User: What surface of my target, Group-specific protein, does this antibody Fv cover?

Target: MKVEIKVTFEYVDITRLGDIEQCSKPKTVRIQFDLTKEGSFLSGSFSIPFDEYKEMKYEDLINRIHEKTS

Starting Fv: VH: QVQLVQSGAEVKKPGASVKVSCKAFGYTFTSYLIHWVRQAPGQGLEWVGWINPYNGKTNYAQKFQGRVTMTRDTSISTAYMELSRLRSDDTAVYYCARYDIQEPQDDIWGQGTMVTVSS VL: DIQMTQSPSSVSASVGDRVTIACRASESIDMALNWYQQRPGKAPQLLIYAGFALQSGVPSRFSGSGSGTDFTLTINSLQPEDFATYYCQQYLYSRFTFGGGTKLEIK

In silico complex, binder last:
């Protein structure tokens, strides 16, 4: 089984490029994934709070993907 | 298709100024910050600052305050970095880079511009 | 600004070895940490972002771990193309700071 992920940090109140310089930290993290399993593939996305993401390891993220796709 | 193309190598004397250009291709120039990073021969990477191409706002590393000026010309999708009162320890490769703090995986680096400062 | 301390400054290793590179921030940067690979004469290339996320096309033998102030890049089973210089970089609030670099040399 193969998982590929893309991680995006989402900041509150980012309406223009310059607003990022004033942000303290992201609010949420969007996870996009491609899951390849023998004979099939699946893709999807979900969001988690940044305060949760910052305590995670790669394997925690993989486990979260499995939970959401089972 | 997305790329940053920088101006050619420069040789300068101490006390002079240098202006390096960085032209963007294949994306909306005003939608991303342009960062400048330098690297002296045999040494590490050093952040110089960024420019917001939309409004011209800049942010410089403390070390370069008062000596660096970053500008842009949106009509030709080009960013500029000018470093004044050059010293021999300003000899470095200067890179421009597009970087999005929200999507760091989408970074694009220019090819680098060698600036040599020697008497 | 946030200081990034990287160690070791160089390491000598053989193909097939496991190498670990450490990076420490002077204050918490949460997960706002990238790892770059740079080969001689080339611009840096992103390997890992957001603490542990692999950039597209990066082999799974590269891994990132850590959070807050202490971060690690691990390369399992070194390949000939892995001999390069590696930099950590923080990007909290869009003001970047790089670690001093780790030169990985063939033994």

Model: It covers a strand near the target's N-terminus, with neighbouring helices and loops. The structures and every effect on binding are computational judgements from a modelled interface, not measurements. Numbering is sequential along each chain, and I label antibody residues heavy or light. The best design so far is the reference.

User: Relative to the start, would light D30S be expected to raise or lower binding?

Model: It is predicted to lower it. Light D30, in CDR-L1, forms a salt bridge with target K54 and touches target F50. Serine hydrogen-bonds to that lysine's backbone but loses the charge pairing, a plausible cause. The pose also shifts, taking heavy L33 off target L17. The start remains the reference.

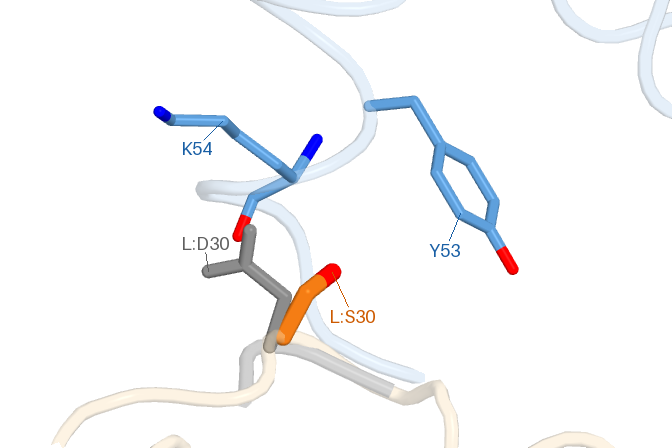
Light D30S with the old binder laid onto the new pose: old side chain gray, new orange, target Y53 and K54 blue. In every panel, a dashed line is a polar contact in that particular model; the description keeps to bonds found in a majority of the models.

User: Is heavy N52M with heavy E103W predicted to bind less or more avidly?

Model: Less avidly, by prediction. Heavy N52 rests against target L17, while heavy E103 pairs with target K6 and touches target T8. The variant cannot be placed reliably, so contacts cannot show which swap is responsible. Neither is kept.

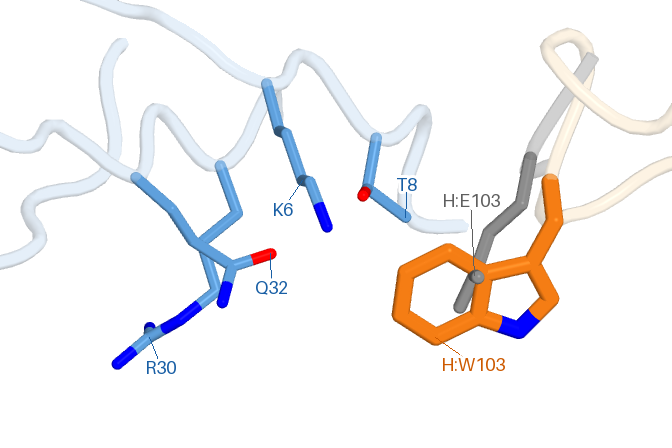
Heavy E103W beside target K6, T8, R30 and Q32.

User: Would you expect light A53V with light R95S to destabilise the complex?

Model: No, stability likely stays about the same. Valine touches target V7 just as alanine does, and light position 95 has no lasting contact either way. The reference stands.

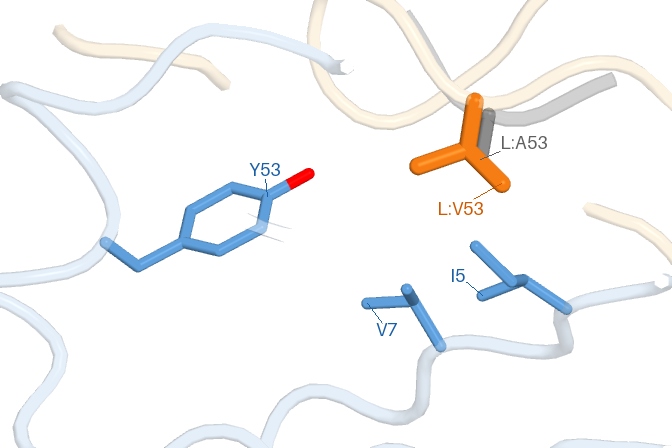
Light A53V near target I5, V7 and Y53.

User: Do heavy L33D and light F52D make the association less stable?

Model: Yes, it is predicted to be far less stable, so both are dropped. Heavy L33 lies against target L17, and light F52 nestles among target Y53, M56, K57, Y58 and L61. Burying charge on these largely hydrophobic surfaces is probably costly, though the variant has no trustworthy pose to examine.

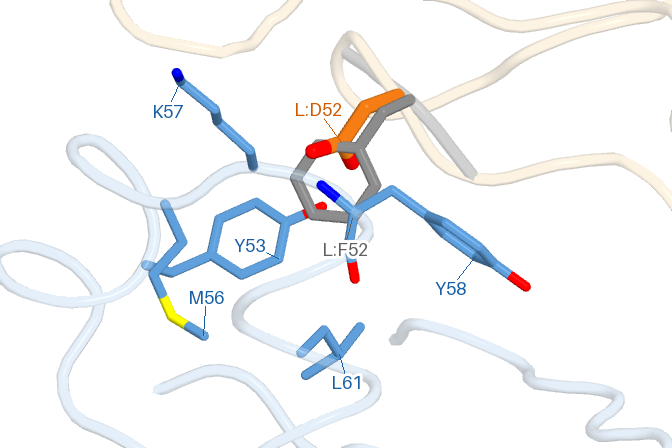
Light F52D, laid onto the earlier design's pose, with target Y53, M56, K57, Y58 and L61.

User: Briefly, what is the expected effect of heavy N52L with heavy D106W?

Model: They are expected to diminish binding and are not kept. Heavy N52 contacts target L17, whereas heavy D106 only grazes target K6. The new placement is uncertain. Both rounds replacing heavy N52 fare worse, hinting that asparagine suits the site, but neither isolates it.

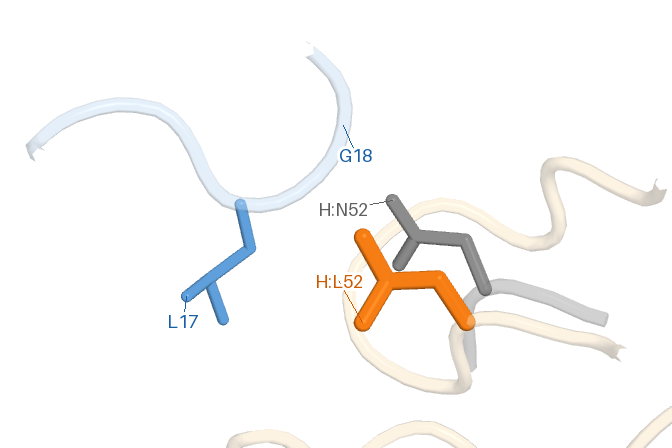
Heavy N52L beside target L17 and G18.

User: Is light A32L with light Y91F expected to bind more tightly than the reference?

Model: Yes, far more tightly in the prediction, and this becomes the reference. Light A32 makes no steady contact, but leucine reaches target F9, P26 and F50, apparently filling a hydrophobic hollow. Light position 91 keeps its ring against target F9 without the hydroxyl. Nearby, light D30 trades its salt bridge from target K54 to K25. The leucine's contacts are suggestive, but the gain belongs to the pair.

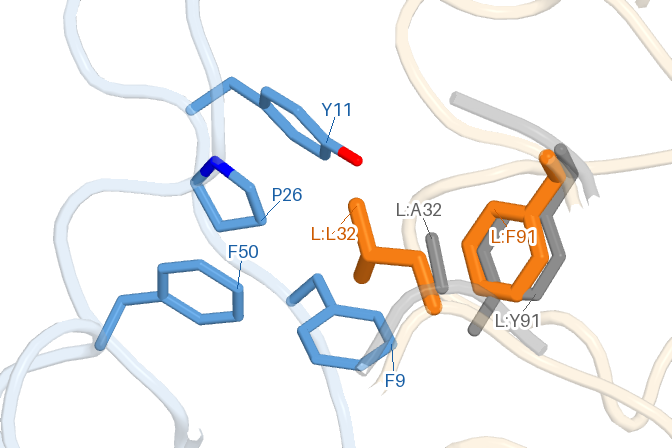
Light A32L and Y91F with target F9, Y11, P26 and F50.

User: Would heavy Q102R be expected to raise or lower binding?

Model: Neither; predicted binding is about unchanged, so glutamine stays. Both residues make a backbone-to-backbone hydrogen bond with target F9, which may explain the tolerance. Arginine keeps touching target Y11 and exchanges packing against target F9 for I20, while heavy E103 loses its salt bridge.

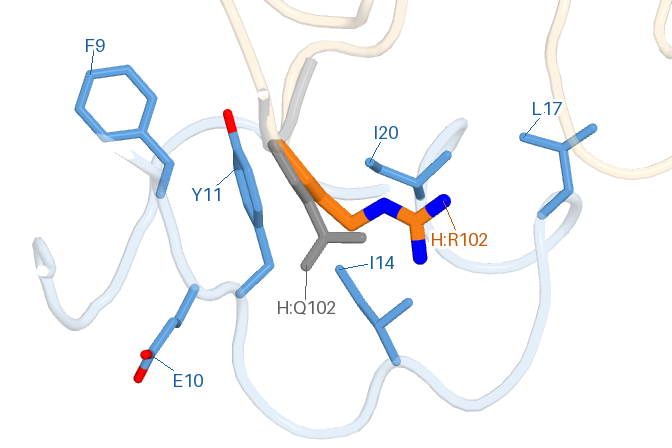
Heavy Q102R among target F9, Y11, I14 and I20.

User: Is the heavy Y54D variant predicted to bind less or more avidly than the reference?

Model: About equally avidly, as modelled. The CDR-H2 tyrosine leans on target R16, while aspartate finds no steady partner despite its complementary charge. That contact seems to contribute little, and the reference is unchanged.

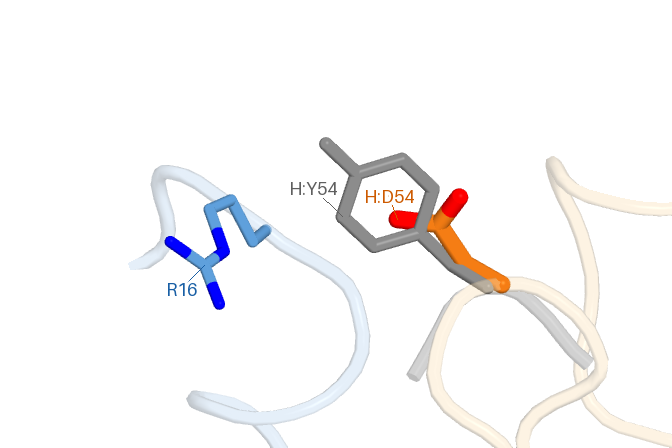
Heavy Y54D beside target R16.

User: Would you expect light Y93S to destabilise the complex?

Model: No, stability likely stays much the same. The CDR-L3 tyrosine lies against target K25, and serine merely brushes target C23. The ring appears dispensable, but the swap is not carried forward.

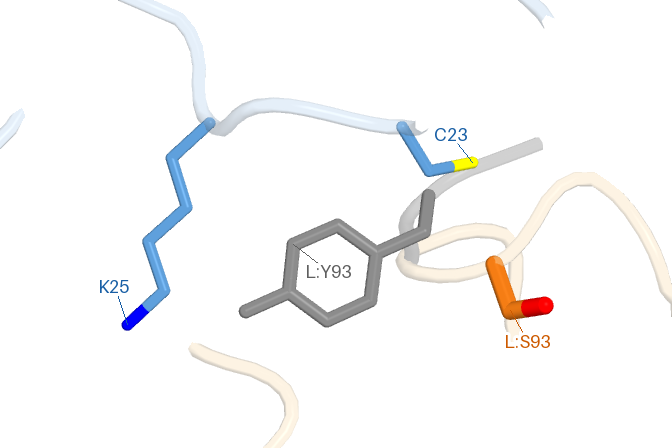
Light Y93S near target C23 and K25.

User: Does light A53V alone make the association less stable?

Model: No, it is predicted to become more stable, and valine joins the reference. Alanine now only skims target V7, whereas branched valine meets both target I5 and V7, probably covering the hydrophobic strand better. Its earlier neutral round includes light R95S and precedes light A32L and Y91F, so either difference could explain the contrast.

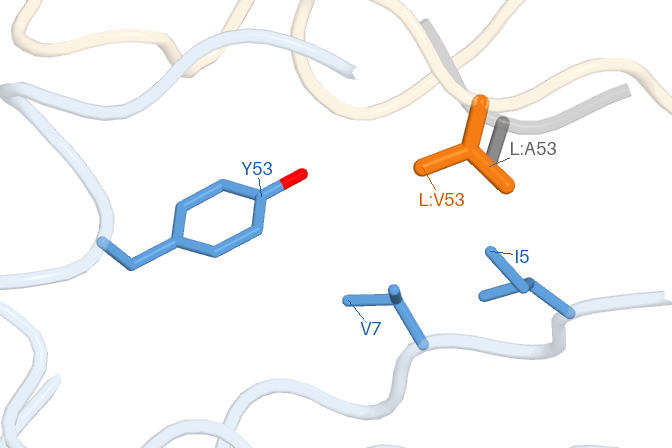
Light A53V with target I5, V7 and Y53.

User: In short, what is the expected effect of light F52L with light V53D on binding?

Model: They are expected to diminish it greatly, so the reference holds. The pair removes the ring touching target Y53, K57, Y58 and L61, and puts a charge where valine meets target I5 and V7. Either could hurt, and no dependable pose emerges to distinguish them.

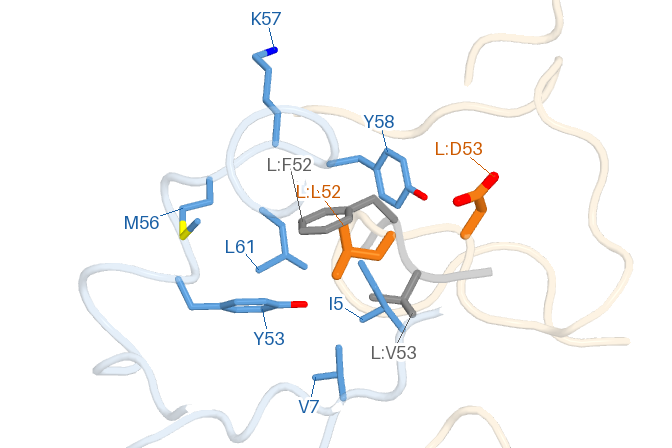
Light F52L and V53D with target I5, V7, Y53, Y58 and L61.

User: Is light Y49F with light F52I predicted to bind more tightly?

Model: No, less tightly by prediction, and neither is kept. Light Y49, a framework residue, hydrogen-bonds to the backbone of target V7; phenylalanine retains the packing but cannot make that bond. Light I52 still touches target Y53, K57 and Y58 but misses target L61. New hydrogen bonds elsewhere apparently fail to compensate.

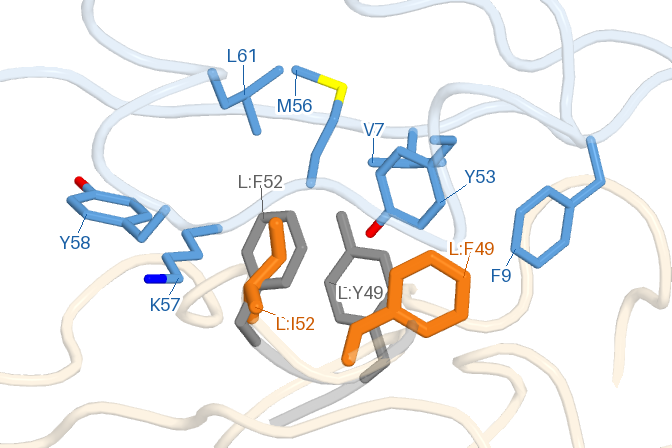
Light Y49F and F52I with target V7, F9, Y53, Y58 and L61.

User: Would heavy I101W with heavy E103D be expected to raise or lower binding?

Model: Neither, most likely, so the reference stays. Tryptophan contacts target Y11 and I20 as isoleucine does, and aspartate preserves the salt bridge to target K6 and the contact with target T8. The extra bulk seems to add little.

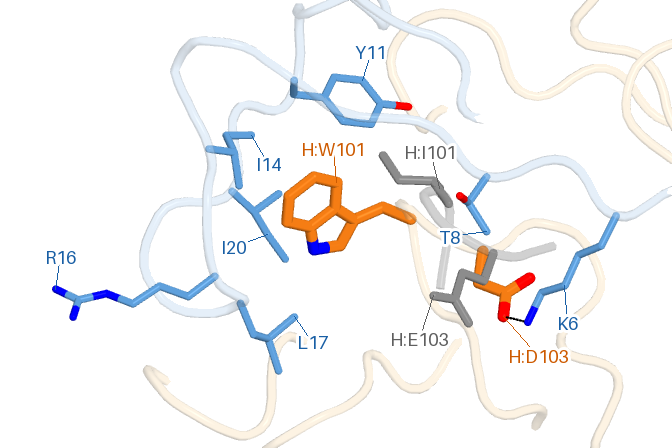
Heavy I101W and E103D with target K6, T8, Y11 and I20.

User: Is heavy E103W with light M31L expected to bind less or more avidly?

Model: More avidly, as computed, and both enter the reference. Tryptophan gives up the salt bridge to target K6 but stays on target T8, while leucine keeps methionine's contacts with target Y53 and K54. Elsewhere, heavy N52 gains target L17, heavy Q102 gains target I14 and light F52 gains target M56. The swapped residues' own contacts do not explain the gain, so the overall fit may be better. Heavy E103W fares worse alongside heavy N52M, and neither swap earns credit alone.

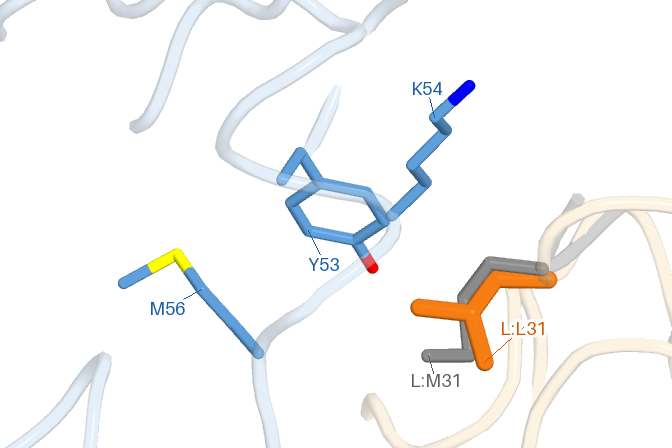
Light M31L beside target Y53, K54 and M56.

User: Would you expect light L32H to destabilise the complex?

Model: Yes, it is likely destabilised, so leucine stays. Histidine still touches target F9, P26 and F50, and adds a hydrogen bond to target Y11. However, heavy Q102 loses its backbone bond to target F9, heavy P104 loses contact with that residue, and light D30 loses its salt bridge to target K54. A polar ring probably suits this hollow less well and unsettles its neighbours.

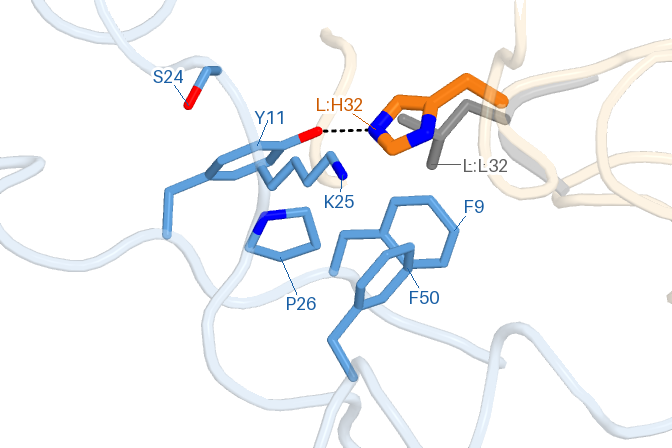
Light L32H among target F9, Y11, P26 and F50.

User: Which design is best overall?

Model: The one carrying light M31L, A32L, A53V and Y91F with heavy E103W. It is predicted to bind far better than the start, with a confidently modelled interface.

Final Fv: VH: QVQLVQSGAEVKKPGASVKVSCKAFGYTFTSYLIHWVRQAPGQGLEWVGWINPYNGKTNYAQKFQGRVTMTRDTSISTAYMELSRLRSDDTAVYYCARYDIQWPQDDIWGQGTMVTVSS VL: DIQMTQSPSSVSASVGDRVTIACRASESIDLLLNWYQQRPGKAPQLLIYAGFVLQSGVPSRFSGSGSGTDFTLTINSLQPEDFATYYCQQFLYSRFTFGGGTKLEIK

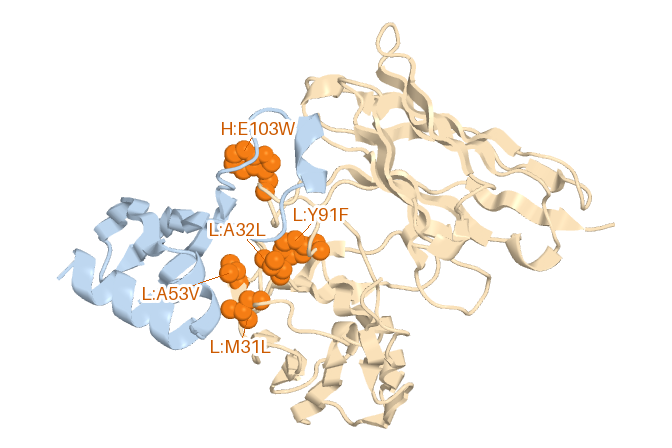
The whole final complex, target pale blue and binder pale orange, with side chains that differ from the start as orange spheres.

User: What does this target want from a binder?

Model: The predictions favor hydrophobic coverage by the light chain: leucine at light 32 against target F9, P26 and F50, supported by phenylalanine at light 91; valine at light 53 on target I5 and V7; and phenylalanine at light 52 reaching target L61. Around these, they favor an acid at light 30 for target K25 and K54, and tyrosine at light 49 for the backbone of target V7. Evidence for light 49, 52 and 91 comes only from paired swaps.

On the heavy chain, they favor keeping the backbone bond from heavy 102 to target F9, a hydrophobic residue at heavy 101 and, tentatively, heavy L33 and N52 by target L17. Heavy 54, heavy 103 and light 93 look more permissive. The predictions argue against aspartate on the hydrophobic patches, histidine at light 32 and, probably, smaller aliphatic residues at light 52.